# Side-chain swaps in a minibinder against a Citrobacter freundii glycosyltransferase

The target was a glycosyltransferase from Citrobacter freundii. The site lay across helices and adjoining loops, where aromatic and aliphatic side chains were interspersed with polar and charged ones.

Target sequence: MNQDIHVDVILAAHNGAKFIQQQIFSILEQSHTALNLIVTDDGSSDGTVDLIHNISKQDPRVSCHVCNNAAGVVKNFNNGIQFSTADYILFCDQDDVWEKDKIELMLNEIREQEIINGEKVPCLGFSNLRIVDENLNLINDDFYNYSKLDPNNNLALNYLTWRSSVYGCTVIMNSILLKMAGMVPEHIAMHDHWYAFQAARSGKIFYMARPLVNYRQHSANVVGAQQRSTFAR

Starting sequence of the 77-residue minibinder: RYPFLYKGYDLTVEEAAKMIKVGLEMMPDDIKEMIGVEPGEPLSNAELLKKDIEYSKDVTEDQLKVLNKVIKILEKE

Computed backbone of the complex, before any changes:
Amino acid sequence: MNQDIHVDVILAAHNGAKFIQQQIFSILEQSHTALNLIVTDDGSSDGTVDLIHNISKQDPRVSCHVCNNAAGVVKNFNNGIQFSTADYILFCDQDDVWEKDKIELMLNEIREQEIINGEKVPCLGFSNLRIVDENLNLINDDFYNYSKLDPNNNLALNYLTWRSSVYGCTVIMNSILLKMAGMVPEHIAMHDHWYAFQAARSGKIFYMARPLVNYRQHSANVVGAQQRSTFAR
Amino acid sequence: RYPFLYKGYDLTVEEAAKMIKVGLEMMPDDIKEMIGVEPGEPLSNAELLKKDIEYSKDVTEDQLKVLNKVIKILEKE
């Protein structure tokens, strides 16, 4: 059944020592256990790599791949993507906490979408998020409502031409999409936008309203949540 | 540095223009027709973006300021 289907979780790390262990354990403790956690590190200097190595000694599902010249989030994810061999891929940030059933729910849904739309169709799913503070205290339980973004806009290719509200930490995609889209090109700002655009162009995107990620807000975020005042619609 | 038009990415206008150009050049014909491009109409990337903005009734004033700068970049070449 789906419990035996192997998935790859690609986690991009850079100076993540403060939060990365909690994120990693939220993945290793998923209800879906057939997974590899592929950590790709962009030359951390704060002990992040040592933390990952210590965990990998205790759990063989964890690997760490250091890339000392990724020069940003996209190139770091590309470094991790090259090691993926599973039929389903999820992206992961170093500073969140996943809901215990996130992989199970997303895997069940993408496989159902493949039944509906065709088993060889590129497919990407994304979910809602909760917004939490540094200590995981709830700020808001509905990221899209809080941010005044309509997640269904991401189902329209013309919307995705110059914007996206697909957040990579909420993404599952099939390997068909990865093979067709390839690595993220140089001029693309974010991996999640690239794969969402390619899925909309050549396959299928679906949205799961359930918040499956506890999206942590702190001063070191690359992309943070904000109460919309300037770009809200 | 400007916030990226969505998701708050910290991109320059030049970086945003390069990314948007990729999306515009990959736009399928049926999507072009949906946003008001006539069959056989030879549109530049700048003209395509203007059509997409016009079709998209939810563009904010701040987004439009950045998009107009992107359009200027795309009109060069």
């Amino acid at each position: 059944m789906n419990q035996d289907i192997h998935v790859d979780v690609i986690l991009a790390a850079h100076n993540g020592a403060k939060f990365i262990q909690q994120q990693i354990f939220s993945i290793l403790e998923q209800s879906h256990t057939a997974l590899n956690l592929i950590v790709t590190d962009d030359g951390s200097s704060d002990g992040t790599v040592d933390l990952i190595h210590n965990i990998s000694k205790q759990d063989p599902r964890v690997s760490c791949h250091v890339c000392n010249n990724a020069a940003g989030v996209v190139k770091n994810f590309n470094n991790g993507i090259q090691f993926s061999t599973a039929d389903y891929i999820l992206f992961c940030d170093q500073d969140d906490v996943w809901e215990k059933d996130k992989i199970e729910l997303m895997l069940n849904e993408i496989r159902e979408q493949e039944i509906i739309n065709g088993e060889k169709v590129p497919c990407l799913g994304f979910s809602n998020l909760r917004i939490v503070d540094e200590n995981l205290n709830l700020i808001n339980d509905d990221f899209y409502n809080y941010s005044k973004l309509d997640p269904n806009n991401n189902l329209a290719l013309n919307y995705l031409t110059w914007r996206s509200s697909v957040y990579g930490c909420t993404v599952i995609m099939n390997s068909i999409l990865l093979k067709m889209a390839g690595m993220v090109p140089e001029h693309i700002a974010m991996h999640d936008h690239w794969y969402a655009f390619q899925a909309a162009r050549s396959g299928k995107i679906f949205y799961m309203a359930r918040p499956l990620v506890n999206y942590r807000q702190h001063s070191a975020n690359v992309v943070g949540a904000q109460q919309r005042s300037t770009f809200a619609r | 540095r400007y916030p990226f038009l969505y998701k708050g990415y910290d991109l320059t206008v030049e970086e945003a223009a390069k990314m948007i150009k990729v999306g515009l050049e990959m736009m399928p014909d049926d999507i072009k027709e949906m946003i008001g491009v006539e069959p056989g109409e030879p549109l530049s990337n700048a003209e395509l973006l203007k059509k997409d903005i016009e079709y998209s009734k939810d563009v904010t004033e701040d987004q439009l300021k950045v998009l107009n700068k992107v359009i200027k970049i795309l009109e060069k070449e």

All structures and changes in binding described here were predicted, and none was measured.

In the starting model, binder helix 1 lay against target residues including Ile188, His193, Trp194 and Phe197. Binder helices 2 and 3 met target Asn158, and side chains from several binder segments gathered around target Trp162. The binder's N-terminal loop ran past target Arg163, Tyr167 and Met190. Each variant carried one swap in the binder, made on the running best and compared with it.

## Helix contacts around target Asn158 and Thr161

The Leu24Met variant was predicted to perform worse against the target than the starting design. Both side chains packed on target Thr161 from helix 1, but the polar contacts changed elsewhere. Binder Asp52 exchanged its hydrogen bond to target Asn158 for one to Thr161, and binder Lys7 gained a backbone hydrogen bond with target Tyr167. The lost Asn158 bond or the greater flexibility of methionine may have outweighed these gains, and leucine was retained.

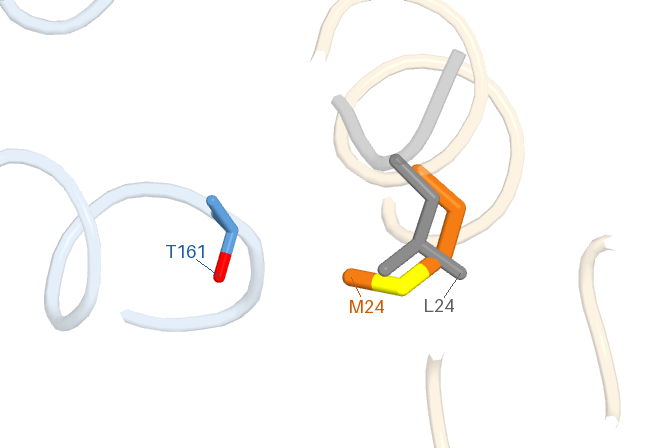
Leu24Met beside target Thr161, with the old side chain in gray, the new one in orange and the target in blue. In every panel, a dashed line is a polar contact in that particular model; the description keeps to bonds found in a majority of the models.

The Tyr55Asn form of the binder was modelled to grip the target less tightly. The tyrosine, in helix 3, had only grazed target Asn158, and the shorter asparagine made no lasting contact. The hydrogen bond from binder Asp52 to target Asn158 was again lost, suggesting that the ring helped to hold this neighbouring pair in place. The starting design remained the running best.

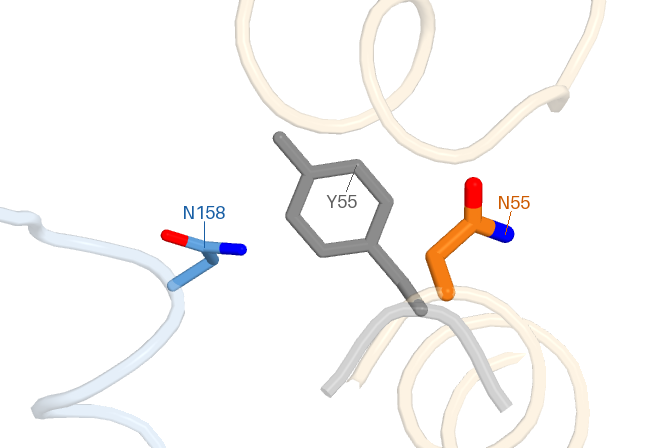
Tyr55Asn, shown with target Asn158.

In the Asp52Asn variant, the predicted interaction with the target was greatly strengthened. From helix 3, aspartate had formed a hydrogen bond to target Asn158. Asparagine bonded to both the side chain and the backbone of that residue, packed against it, and also bonded to target Thr161. Binder Tyr55 settled onto target Asn158 as well.

A carboxylate can only accept hydrogen bonds and is costly to remove from water, whereas an amide of nearly the same size is neutral and can also donate, for example to a backbone carbonyl. This difference probably explained the better fit to an uncharged polar patch. Asp52Asn was carried forward.

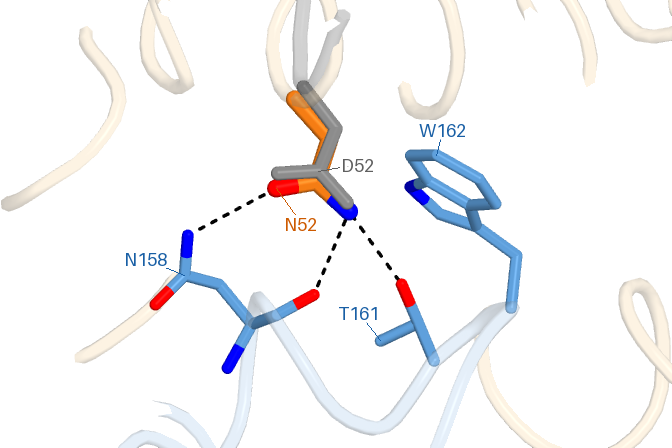
Asp52Asn, shown with target Asn158, Thr161 and Trp162.

## The binder's N-terminal loop

With Gly8Lys, computed binding came out about equal to that of the running best. Neither residue made a steady contact with the target from this loop position, although the binder's placement shifted. The added positive charge apparently found no partner, and the swap was not kept.

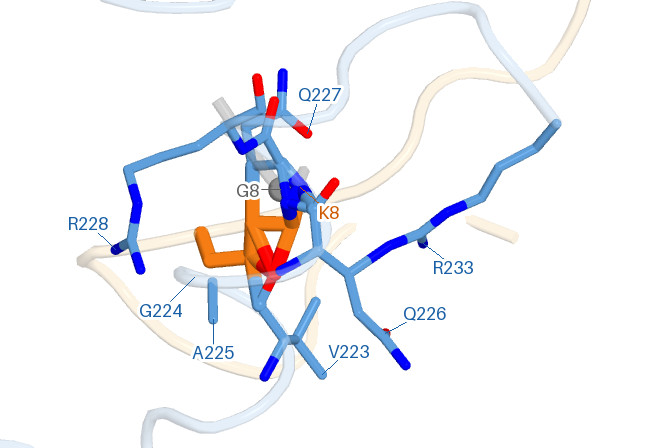
Gly8Lys, with the old binder laid onto the new pose and target Val223 to Arg228 and Arg233 drawn.

Against the target, the Phe4Glu variant performed on par with the running best in the prediction. Phenylalanine had only brushed target Ala232, and glutamate had no stable partner. The binder moved, allowing its Tyr2 to pack on target His14 and Gly72 and to form a hydrogen bond with target Asp42. These new contacts brought no net advantage.

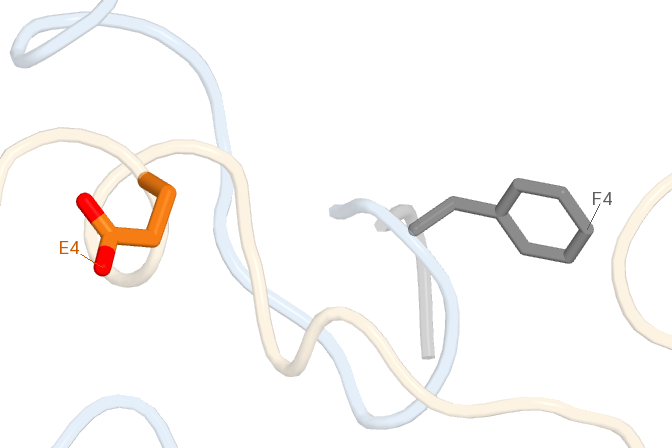
Phe4Glu, with the old binder laid onto the new pose and no target residue near enough to be drawn.

The Phe4Tyr form was expected to hold the target just as tightly as the running best. Tyrosine packed on target Met190 and His193, replacing the marginal contact with Ala232. The contacts did not explain why this fuller packing gave no benefit, and position 4 remained phenylalanine.

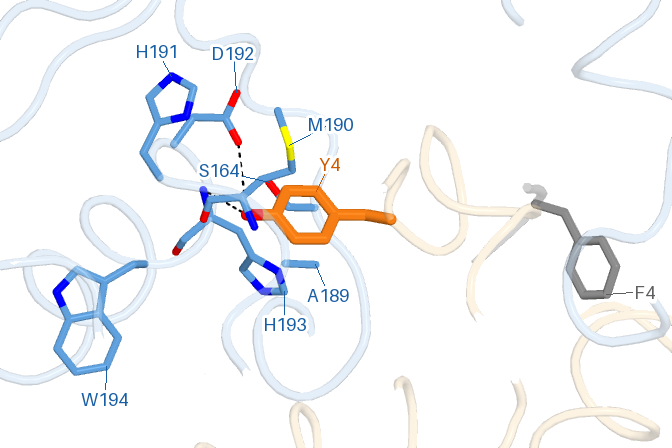
Phe4Tyr, with the old binder laid onto the new pose beside target Ser164 and Ala189 to Trp194.

## The aromatic surface at target Trp162 and Phe197

In the Leu67Tyr variant, the modelled interaction was greatly weakened. Tyrosine packed on target Trp162 from helix 4, as leucine had, but the binder was repositioned. Binder Met27 gained packing on target Thr161, and binder Leu49 and Asn52 on target Trp162. Meanwhile, binder Asn52 lost its packing and side-chain hydrogen bond with target Asn158, and binder Lys18 left target His187.

The larger, more polar ring probably could not be accommodated beside the tryptophan without disturbing the nearby hydrogen bonds. The extra packing did not compensate, and leucine was retained.

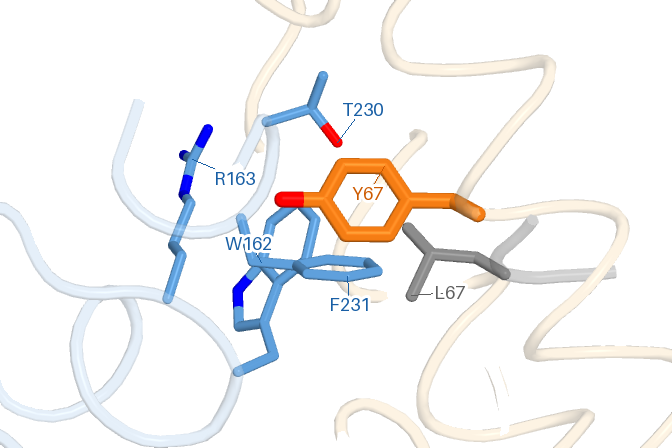
Leu67Tyr, shown with target Trp162, Arg163, Thr230 and Phe231.

With Gly23Phe, predicted binding came out stronger than for the running best. Glycine, in helix 1, had scarcely reached target Phe197. The phenyl ring packed among target Thr161, Ile188, His193, Trp194 and Phe197, apparently filling a largely hydrophobic hollow that had been left vacant. Replacing glycine may also have steadied the helix, since glycine's backbone freedom disfavours helical structure. The swap was carried forward, making Gly23Phe + Asp52Asn the running best.

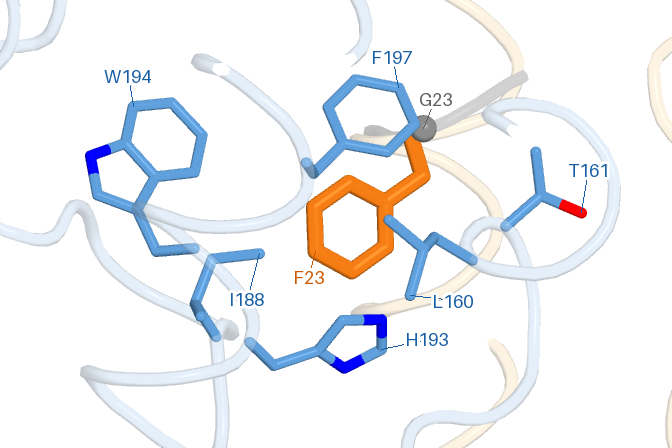
Gly23Phe, shown with target Leu160, Thr161, Ile188, His193, Trp194 and Phe197.

## Flanking contacts at target Leu157, Ala189 and Met190

The Tyr9Val variant was computed to perform on par with the running best. The loop tyrosine had packed on target Val73 and Met190, and valine kept only the Met190 contact. A small hydrophobic group therefore seemed sufficient here, but it offered no gain and was not adopted.

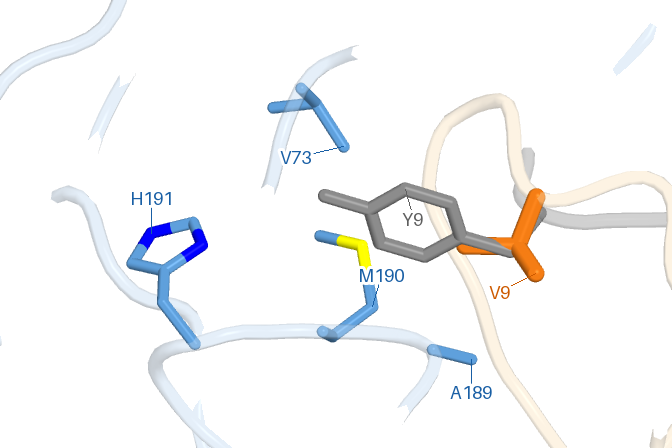
Tyr9Val, shown with target Val73, Ala189, Met190 and His191.

The Ile31Val form gripped the target about as tightly in the model. Despite a shift in pose, valine packed from helix 2 on target Leu157 and Asn158, just as isoleucine had. Both side chains are branched and nonpolar, and the extra carbon of isoleucine appeared to matter little. The running best was unchanged.

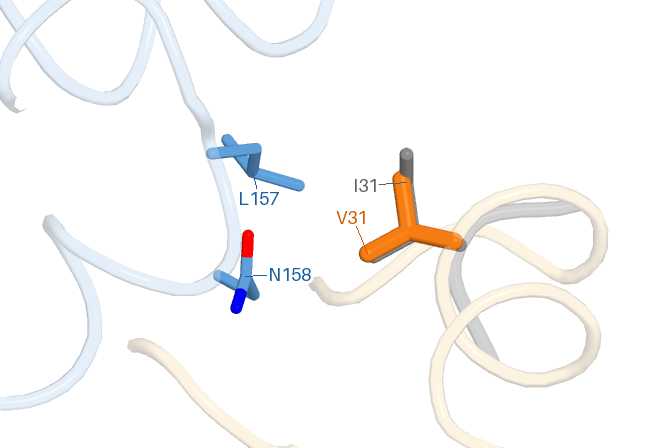
Ile31Val, shown with target Leu157 and Asn158.

In the Leu11Val variant, the predicted interaction was preserved. Shortening this loop side chain reduced its packing on target Ala189 to a light touch, and binder Tyr9 lost contact with target Val73 as the binder moved. Neither contact seemed to bear much of the load. Leucine stayed in place.

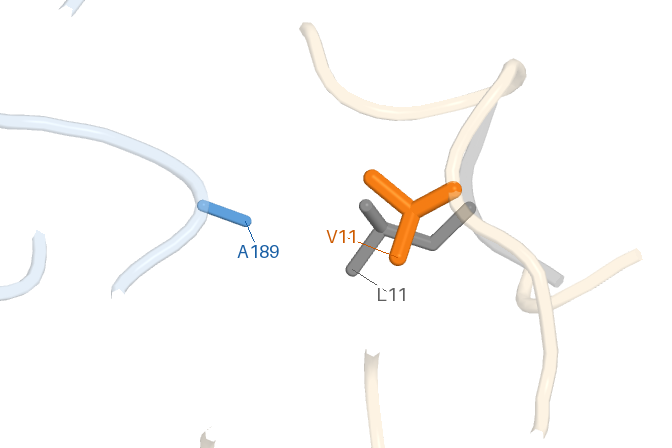
Leu11Val, shown with target Ala189.

## The binder's loop and helix 1 along the site

With Phe4Leu, modelled binding was about equal to that of the running best. In the design carrying Phe23, binder Phe4 packed on target Trp162, Arg163 and Phe231, a different setting from its earlier one near Ala232. Leucine, in a shifted pose, only skimmed target Phe231. The ring's contacts thus appeared dispensable, although the swap was not kept.

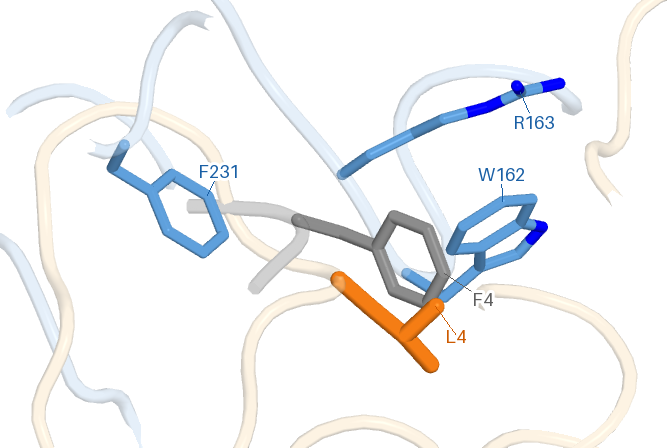
Phe4Leu, shown with target Trp162, Arg163 and Phe231.

The Phe4Ala variant was predicted to match the running best against the target. Alanine gave up the ring's packing altogether, and the interface rearranged. Binder Tyr9 left target Val73, packed on target His193 and Arg228, and formed a hydrogen bond to that histidine, which in turn lost its contact with binder Met19. Phenylalanine was retained, but the similar outcomes for glutamate, tyrosine, leucine and alanine suggested a loop with several comparable arrangements.

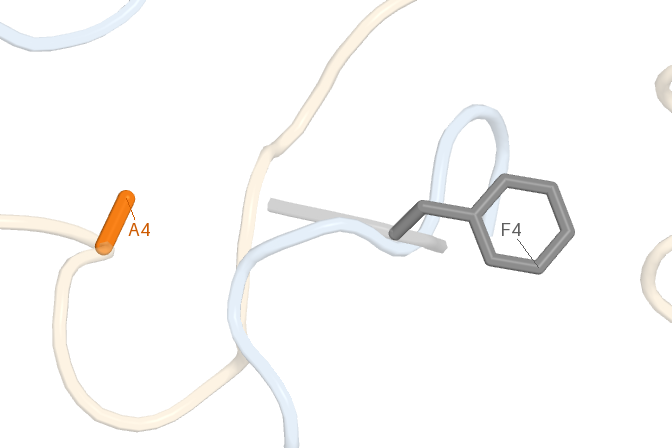
Phe4Ala, with the old binder laid onto the new pose and no target residue within drawing range.

The Val22Lys form was computed to hold the target just as tightly. Lysine kept valine's packing on target Ile188 from helix 1, while the pose changed and binder Tyr9 parted from target Val73. The aliphatic stem of lysine probably stood in for valine. No salt bridge to nearby target Glu186 appeared, and the swap was set aside.

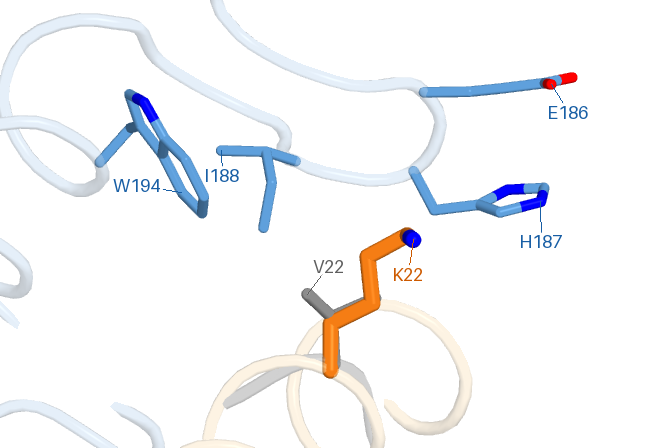
Val22Lys, shown with target Glu186, His187, Ile188 and Trp194.

In the Tyr6Asp variant, the interaction was maintained at about the same predicted strength. The loop tyrosine had packed on target Tyr167. Aspartate kept that packing and added a hydrogen bond to the same residue and a salt bridge with target Arg228. The cost of stripping water from the charges and ordering the loop may have cancelled their benefit, and tyrosine was retained.

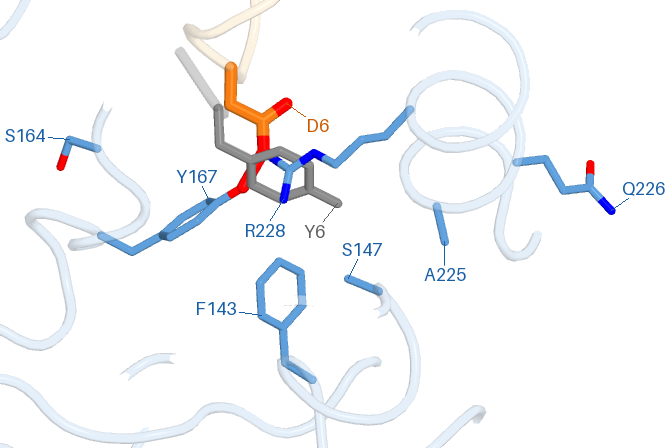
Tyr6Asp, shown with target residues including Ser164, Tyr167 and Arg228.

With Phe23Met, computed binding came out level with the running best. Methionine packed on target Thr161, Ile188, His193 and Phe197 but no longer reached Trp194. The binder also shifted, and its Tyr9 lost target Val73. Together with the gain over glycine, this suggested that the hollow called for hydrophobic bulk without strictly requiring a ring. Phenylalanine was kept.

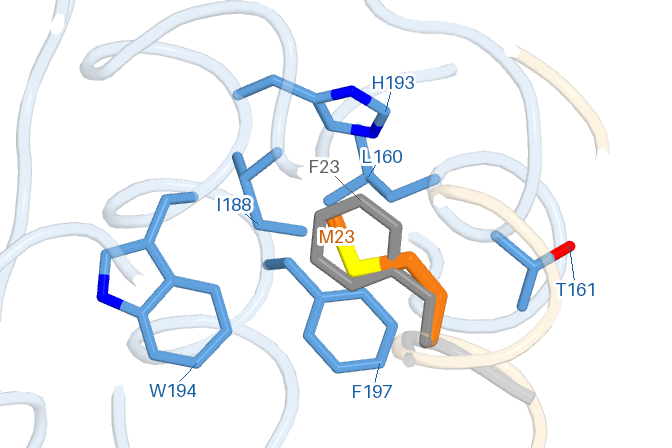
Phe23Met, shown with target Leu160, Thr161, Ile188, His193, Trp194 and Phe197.

## The region around target Phe231

The Pro3Phe variant performed about as well as the running best in the model. Proline had packed on target Phe231, whereas phenylalanine found no persistent contact. In the altered pose, binder Tyr6 packed on target Ala189 and His193 and formed a hydrogen bond with the latter. The loop again seemed to trade one set of contacts for another of similar value, and proline was retained.

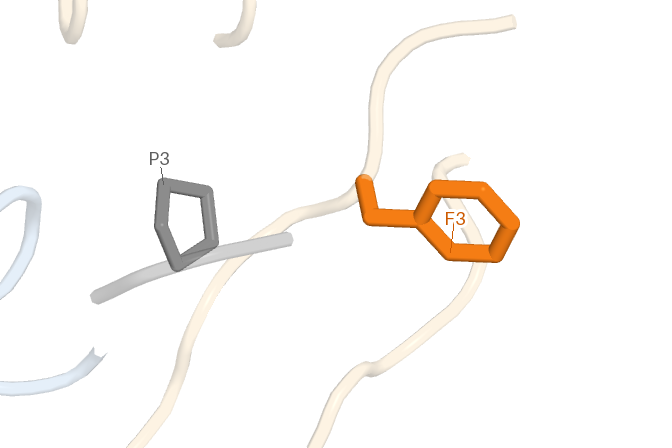
Pro3Phe, with the old binder laid onto the new pose and no target residue close enough to appear.

The Asp62Thr form was predicted to grip the target just as tightly as the running best. Aspartate, in helix 4, had made only glancing contact with target Phe231. Threonine packed on that ring, as did binder Val66. A neutral, methyl-bearing side chain is a reasonable neighbour for phenylalanine, but the added packing gave no clear gain and the swap was not adopted.

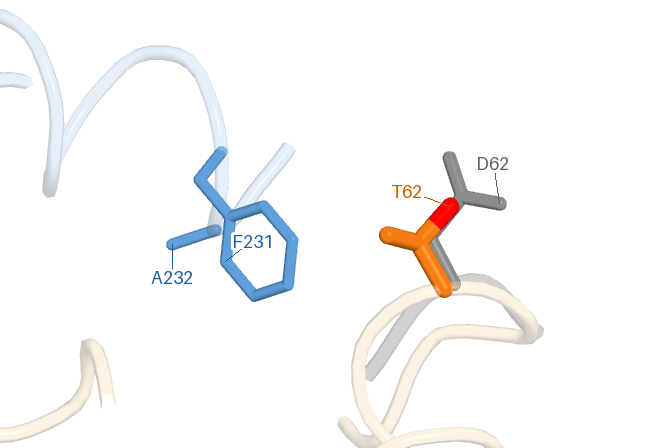
Asp62Thr, shown with target Phe231 and Ala232.

## The interface as a whole

The best design overall was Gly23Phe + Asp52Asn. Its predicted binding was far better than that of the starting design, and its interface was modelled with confidence.

Final sequence: RYPFLYKGYDLTVEEAAKMIKVFLEMMPDDIKEMIGVEPGEPLSNAELLKKNIEYSKDVTEDQLKVLNKVIKILEKE

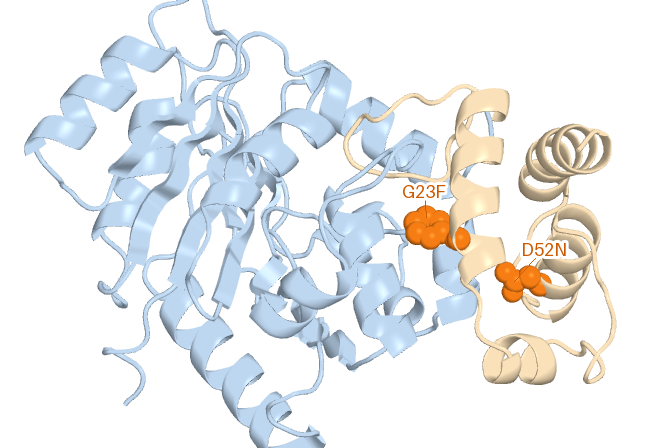
The final complex, with the target in pale blue, the binder in pale orange and the swapped binder side chains Phe23 and Asn52 as orange spheres.

The predictions favoured a binder with a polar anchor and a hydrophobic one. At binder position 52, they preferred a neutral amide to a carboxylate, with hydrogen bonds to target Asn158 and Thr161 and binder Tyr55 packed alongside. At position 23, they preferred a large nonpolar side chain in the hollow lined by target Thr161, Ile188, His193 and Phe197, where phenylalanine and methionine served about equally. Around these anchors, binder Ile20, Leu49, Val59 and Leu67 packed on target Trp162, binder Met19 and Met26 flanked the hollow, and binder Asp58 paired with target Arg163. Of these supporting residues, only Leu67 was varied.

The swaps to avoid were tyrosine for Leu67 above all, along with methionine for Leu24 and asparagine for Tyr55. Each was accompanied by loss of the hydrogen bond between binder position 52 and the side chain of target Asn158, which suggested that this geometry deserved protection. The swaps tried in the N-terminal loop and at binder positions 22, 31 and 62 made little predicted difference, even when they added contacts. On this evidence, the predictions favoured filling the hollow from position 23, keeping a compact aliphatic residue at position 67, and leaving the amide at position 52 undisturbed.